A minibinder for alkyl hydroperoxide reductase C

The starting design is a helical minibinder of 72 residues, set against a surface formed mostly by strands of bacterial alkyl hydroperoxide reductase C. Every structure and binding outcome described here is computed, not measured.

Target sequence: MSRSQTVINGIIIPSEWNEKGEIQNIAIVTFDEDTFLISRNNHAKTLMNSLRKTVTLSGKVSMKGIRKEICISKFQIHEP

Starting binder sequence: SIKSFLKRLFRWAEEKVREFIKSGTGNLMFAVDKAFAKSELLKEYSKLSKKDQKIVNKAFNKIVEKAIKRVQ

Structure prediction before any mutation:
């Protein structure tokens, strides 16, 4: 029973870049214009290969200061 | 064509950068990425081949950086 899990749907985008312009972190922009940062884990690393694709994420949402962040437990990439 | 799409992306990014600077937006690159995800251009991007999508993704950062320099 995992009532703390949140399911969100949106587009994967970059959120941080290093000095060479390489993507360091990602975020998801939901279709109702909300934005969640994505915690680093193995799922996040996999999703870096799915930039600008629609995905469904399931995970625990937390706050880092004023920013929302999701730690992904499950994901589904929606290919057209 | 990919050339036509990249030209439109640059023009669109320039307009968005102007808008975000006027509104005092702090992280311009992130703001443009968020706006692109909600744009009609994303729909056109999604119709491109996987090869062309990869080209756009590799060029995206530089295109937006160029737009930022042009507006400032």
């Amino acid at each position: 029973m995992s009532r703390s899990q949140t399911v969100i749907n949106g587009i994967i985008i970059p959120s941080e870049w290093n000095e060479k312009g390489e993507i360091q972190n990602i975020a998801i922009v939901t279709f109702d214009e909300d934005t969640f940062l994505i915690s680093r884990n193995n799922h996040a690393k996999t999703l870096m290969n799915s930039l600008r694709k629609t995905v469904t994420l399931s995970g625990k949402v937390s706050m880092k200061g004023i920013r929302k962040e999701i730690c992904i437990s499950k994901f589904q990439i929606h290919e057209p | 064509s990919i050339k036509s799409f990249l030209k439109r992306l640059f023009r669109w990014a320039e307009e968005k950068v102007r808008e975000f600077i006027k509104s005092g937006t702090g992280n311009l690159m992130f703001a443009v990425d968020k706006a692109f995800a909600k744009s009609e251009l994303l729909k056109e991007y999604s119709k491109l081949s996987k090869k062309d999508q990869k080209i756009v993704n590799k060029a995206f950062n530089k295109i937006v950086e160029k737009a930022i320099k042009r507006v400032q």

The binder's second helix supplies most of the interface. Its Met29 lies on target Trp17, while its Phe30 spreads over target Ile13, Pro14, Ser15, Ala27 and Thr35. Binder Lys34 rests on target Ile13, Val29 and Thr35, and binder Lys38 touches target Val29 and forms a salt bridge with target Glu33. Binder Ala37 and Leu42 cover target Ile11. Target Arg52 draws in three binder helices, making a salt bridge with Asp33, a hydrogen bond with Asn57, and packing contacts with Phe36, Tyr45 and Phe60. All edits are to the binder.

1. The short version for Met29 to Phe with Lys34 to Ile: likely much worse binding than the starting design. Both edits put greasier, less flexible side chains on the second helix, where methionine meets target Trp17 and lysine lies across the strands. The variant has no reliable placement on the target, so contacts cannot show which edit is responsible. Neither is kept.

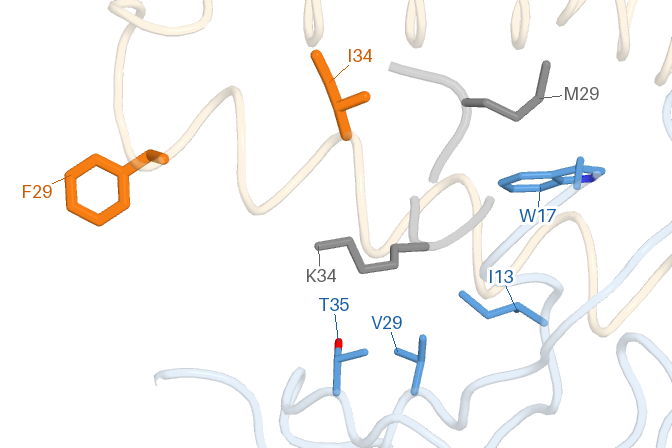
Met29 to Phe and Lys34 to Ile, laid onto the earlier pose, with old side chains gray, new ones orange, and target Ile13, Trp17, Val29 and Thr35 blue. Each close-up shows one of several predicted models, with close polar atoms joined by dashes; the text follows the consensus of the predictions, so the two can differ.

2. The binder bearing Leu42 to Ile is predicted to stick to the target better than the starting design. This third-helix position stays hydrophobic, but its branch moves nearer the backbone. Leucine packs against target Ile11, whereas isoleucine only grazes target Ile11 and Arg52, and binder Phe30 loses touch with target Thr35. These contacts do not explain the gain. The variant becomes the best design so far.

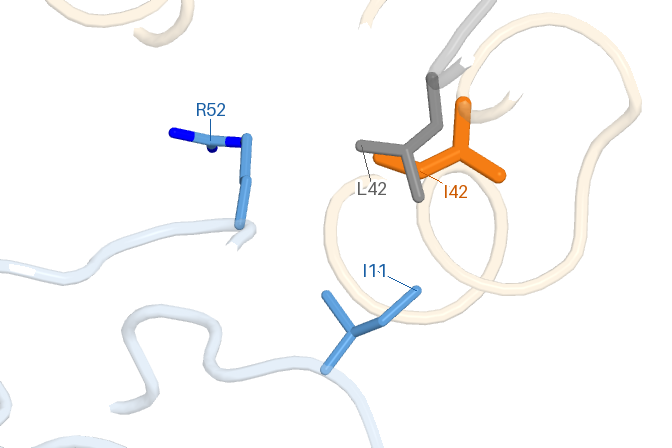
Leu42 to Ile, beside target Ile11 and Arg52.

3. Under Phe30 to Glu and Asn61 to Asp, the interface is expected to become far weaker. In the best design so far, the Phe30 ring covers target Ile13, Pro14, Ser15, Trp17 and Ala27, and Asn61 on the fourth helix also touches target Trp17. With both turned into acids, no dependable bound arrangement emerges. Burying charge against this largely nonpolar patch is probably costly, though the step does not separate the edits. Both are dropped.

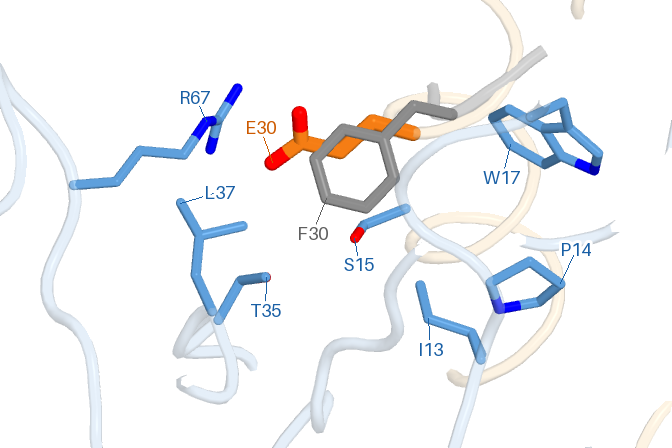
Phe30 to Glu, laid onto the earlier pose, near target Ile13, Pro14, Ser15 and Trp17.

4. Think of Asn57 to Asp as a large predicted downgrade to binding. On the fourth helix, a hydrogen bond to target Arg52 becomes a salt bridge, a change that alone does not explain the loss. That arginine already pairs with binder Asp33, so a second carboxylate may pay more in lost hydration and repulsion than it recovers in attraction. Asn57 stays.

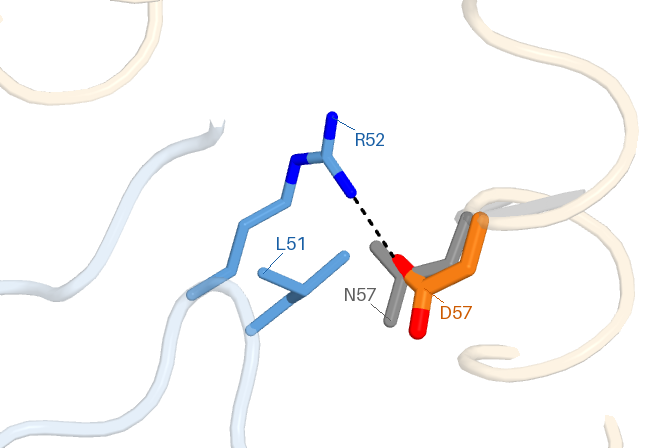
Asn57 to Asp, beside target Leu51 and Arg52.

5. The variant with Lys38 to Val and Phe60 to Asp is modelled to engage the target far less strongly than the best design so far. The binder shifts, and its position 38 leaves target Val29 and Glu33 for target Trp17. Asp60 finds no lasting partner, whereas the phenylalanine lies against target Arg52. Losing either original contact could unseat the binder, and neither edit is retained.

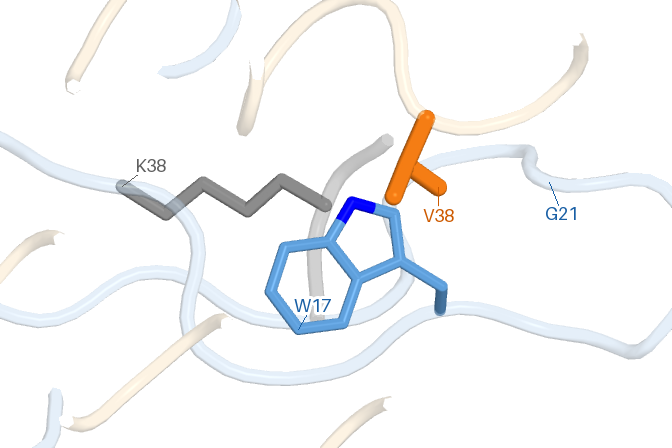
Lys38 to Val, with the old binder laid onto the new pose, near target Trp17 and Gly21.

6. Computationally, the binder carrying Phe30 to Trp and Lys50 to Arg binds very unfavorably compared with the best design so far. The larger ring gains target Thr35 but loses target Pro14 and Trp17. Binder Asp33 and Ala37 also lose packing, although binder Tyr45 gains a hydrogen bond to the backbone of target Leu51. On the fourth helix, Arg50 turns a glancing contact with target Glu79 into a salt bridge but sits near the positive target Lys53. Poor ring fit and charge repulsion may both contribute. The pair is discarded.

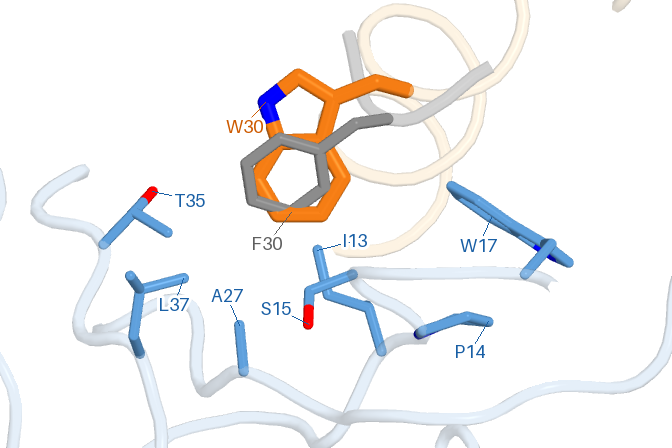
Phe30 to Trp, among target Ile13, Pro14, Ser15, Trp17, Ala27 and Thr35.

7. The short version for Phe30 to Tyr with Lys38 to Ser: much worse predicted binding. Tyrosine keeps target Ile13, Ser15 and Trp17 but gives up target Pro14 and Ala27. The short serine still touches target Glu33 but no longer reaches target Val29. Packing thus thins at two places along the second helix, which plausibly accounts for the loss. Neither edit goes forward.

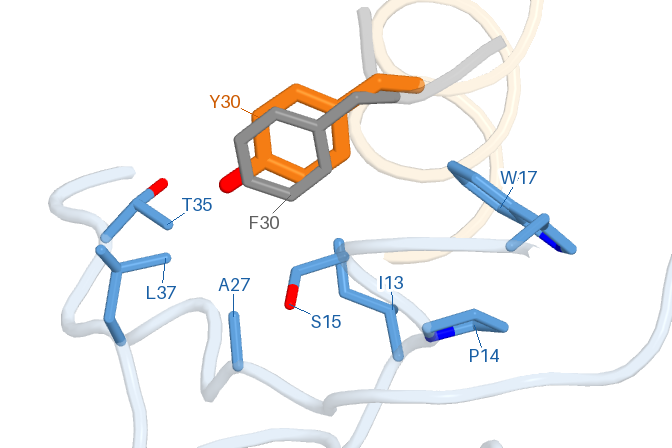
Phe30 to Tyr, among target Ile13, Pro14, Ser15, Trp17 and Ala27.

8. The binder bearing Phe30 to Tyr alone is predicted to hold the target far less well than the best design so far. The ring retains target Pro14 this time but again loses target Ala27, and binder Lys34 parts from target Thr35. One added hydroxyl is therefore enough for a large computed penalty, perhaps because the site offers it neither room nor a hydrogen-bond partner. Phe30 remains.

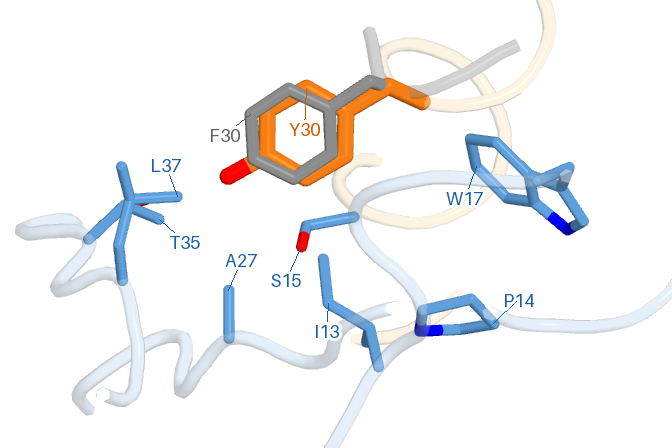
Phe30 to Tyr, with target Ile13, Pro14, Trp17, Ala27 and Thr35.

9. Under Lys38 to His, the modelled interface becomes weaker. Histidine touches target Val29 and Glu33 just as lysine does, but binder Phe30 loses target Trp17. A long, flexible, positive side chain may suit the neighborhood of the glutamate better than a short, mostly neutral ring. The lysine is kept.

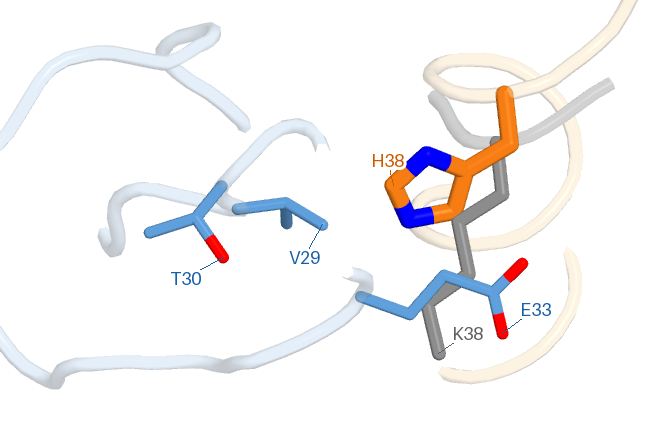
Lys38 to His, beside target Val29, Thr30 and Glu33.

10. Think of Phe30 to Ser as a severe downgrade to predicted binding. A small polar group replaces the ring that spans the target patch around Ile13, Trp17 and Ala27, and the binder can no longer be placed with confidence. Together with the tyrosine result, this suggests a site that needs nonpolar bulk of a particular shape. The edit is set aside.

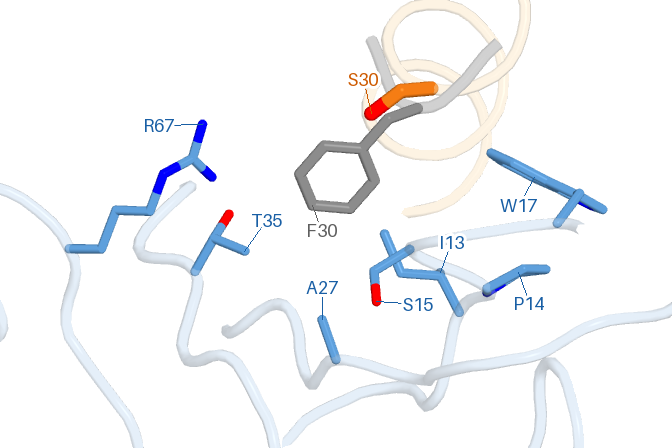
Phe30 to Ser, near target Ile13, Pro14, Ser15, Trp17 and Ala27.

11. The variant with Lys50 to Glu and Asn61 to Phe is computed to engage the target more strongly than the best design so far. Where lysine only brushes target Glu79, Glu50 forms a salt bridge with target Lys53, though it lies near the like charge of Glu79. Phe61 keeps the contact with target Trp17 and extends to target Gly21 in a loop. The charge pair, the broader aromatic packing or both may be responsible. Both fourth-helix edits are carried forward with Ile42.

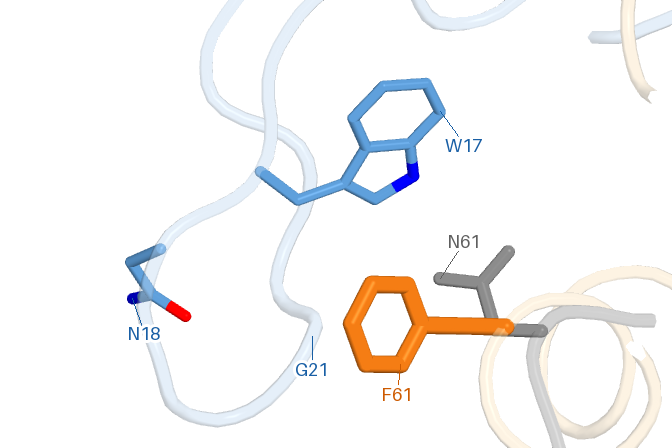
Asn61 to Phe, beside target Trp17, Asn18 and Gly21.

12. Computationally, the binder carrying Met29 to Arg binds comparably to the best design so far. Both side chains lie against target Trp17. Each is long and flexible enough to drape over an indole ring, which may be why the new charge is tolerated. With no clear gain, the edit is not adopted.

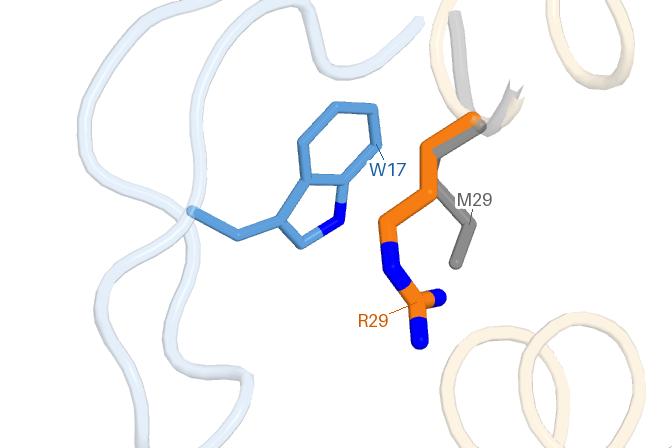
Met29 to Arg, beside target Trp17.

13. The short version for Lys38 to Asn with Ile42 to Glu: binding is expected to be far worse. The first edit shortens the side chain that reaches target Val29 and Glu33, and the second brings a charge near the nonpolar target Ile11. Either could do harm, but the variant yields no trustworthy pose to inspect. Both are dropped.

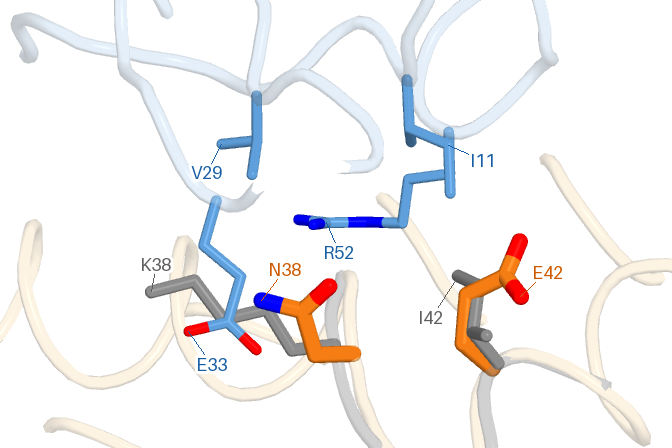
Lys38 to Asn and Ile42 to Glu, laid onto the earlier pose, with target Ile11, Val29, Glu33 and Arg52.

14. The binder bearing Lys34 to Tyr and Ser46 to Leu is predicted to stick much less well than the best design so far. Tyr34 removes a positive charge near target Arg67 and keeps target Ile13 and Val29, but loses target Thr35. Leu46 packs against target Lys53 and Pro80, where serine only skims the proline, and binder Lys38 gains a salt bridge with target Glu33. Binder Phe30, however, loses target Trp17, Ala27 and Arg67, which may outweigh those gains. Neither edit is kept.

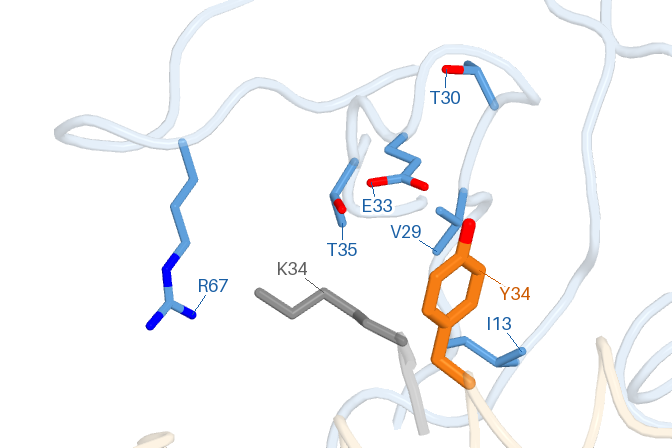
Lys34 to Tyr, among target Ile13, Val29, Glu33, Thr35 and Arg67.

15. Under Lys38 to Arg and Ile42 to Gly, the computed interface becomes much weaker. Arginine makes a salt bridge with target Glu33 but leaves target Val29, and glycine gives up the light contacts with target Ile11 and Arg52. Binder Asp33 also loses target Ile13, and binder Ala37 loses target Val29. Glycine may loosen the third helix, although its effect is not isolated here. The best design so far stands.

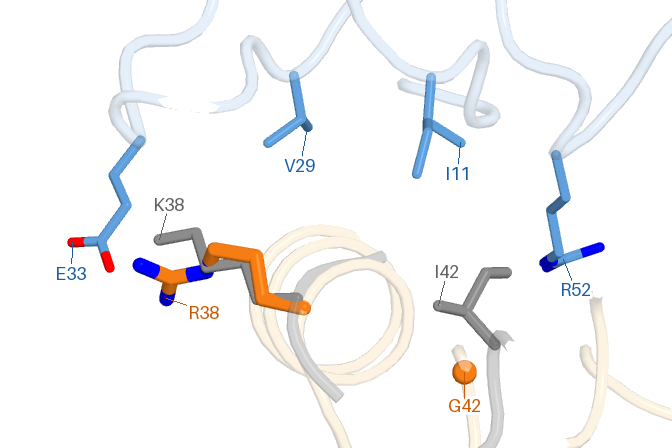
Lys38 to Arg and Ile42 to Gly, with target Ile11, Val29, Glu33 and Arg52.

16. Think of Met29 to Gln with Ser46 to Gln as a predicted upgrade to binding. Gln29 preserves the packing against target Trp17. On the third helix, Gln46 exchanges serine's faint contact with target Pro80 for hydrogen bonds to target Thr54 and the backbone of target Arg52, while binder Ile42 settles onto target Ile11. The reach of glutamine's amide offers a plausible explanation, but neither edit is tested alone. Both are carried forward.

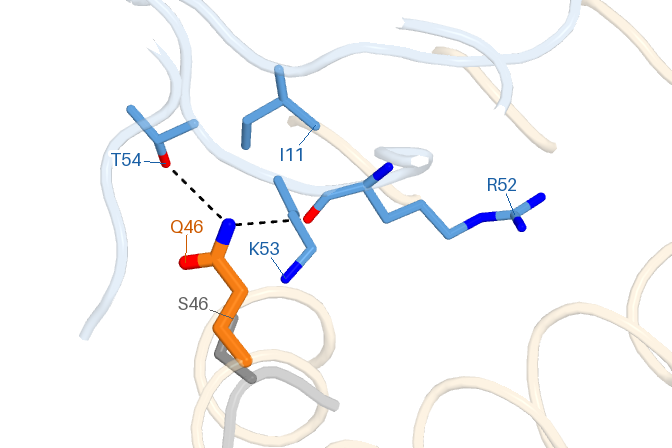
Ser46 to Gln, near target Ile11, Arg52, Lys53 and Thr54.

17. The variant with Asp33 to Lys and Phe61 to Met is expected to engage the target far less strongly than the best design so far. Asp33 rests on target Ile13 and Pro14 and pairs with target Arg52, so a lysine would probably turn attraction into repulsion. Methionine removes the flat ring that meets target Trp17 and Gly21. No convincing complex forms, and the two effects cannot be separated. Both edits are rejected.

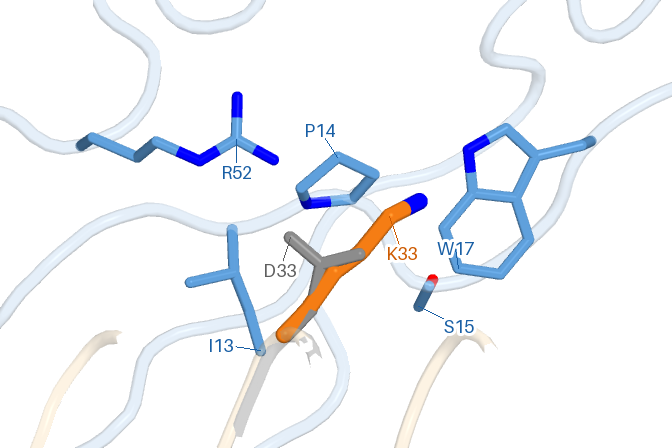
Asp33 to Lys, laid onto the earlier pose, near target Ile13, Pro14 and Arg52.

The best design overall comes from step 16 and carries Met29 to Gln, Leu42 to Ile, Ser46 to Gln, Lys50 to Glu and Asn61 to Phe. It is predicted to bind far better than the starting design, and its interface is modelled with confidence.

Final binder sequence: SIKSFLKRLFRWAEEKVREFIKSGTGNLQFAVDKAFAKSELIKEYQKLSEKDQKIVNKAFFKIVEKAIKRVQ

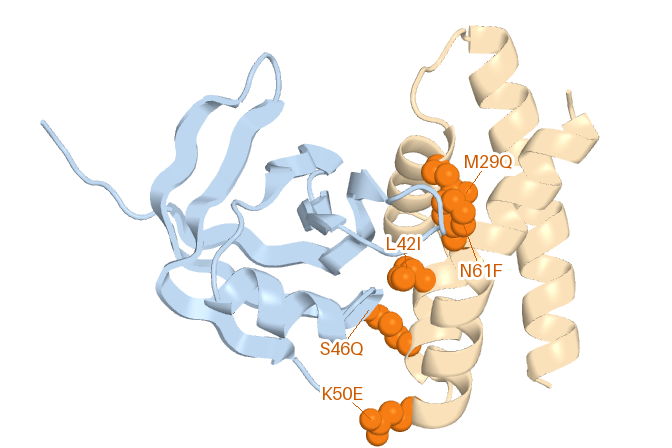
The final complex, with the target pale blue, the binder pale orange, and side chains that differ from the start as orange spheres.

The predictions favor a binder that covers the target's nonpolar strand surface and surrounds its Arg52. On the strands, they favor phenylalanine at binder position 30, where tyrosine and serine each cost heavily, and lysine over histidine at 38. Binder Lys34 also persists, though it is only ever replaced alongside another edit. Around target Arg52, the favored arrangement is an acid at binder position 33, a neutral amide at 57, and aromatic rings at 36, 45 and 60.

At the margins, the predictions favor isoleucine at binder position 42 and, as pairs, Glu50 with Phe61 and Gln29 with Gln46. Binder position 29 appears to accept several long, flexible side chains against target Trp17. The changes to avoid are those that disturb binder Phe30 or add a second acid beside target Arg52. On the less direct evidence of paired edits, so are reversing the charge at binder position 33, placing acids at 42, 60 or 61, and putting glycine at 42. A new salt bridge is no assurance of better predicted binding, especially when packing on the strands is lost with it.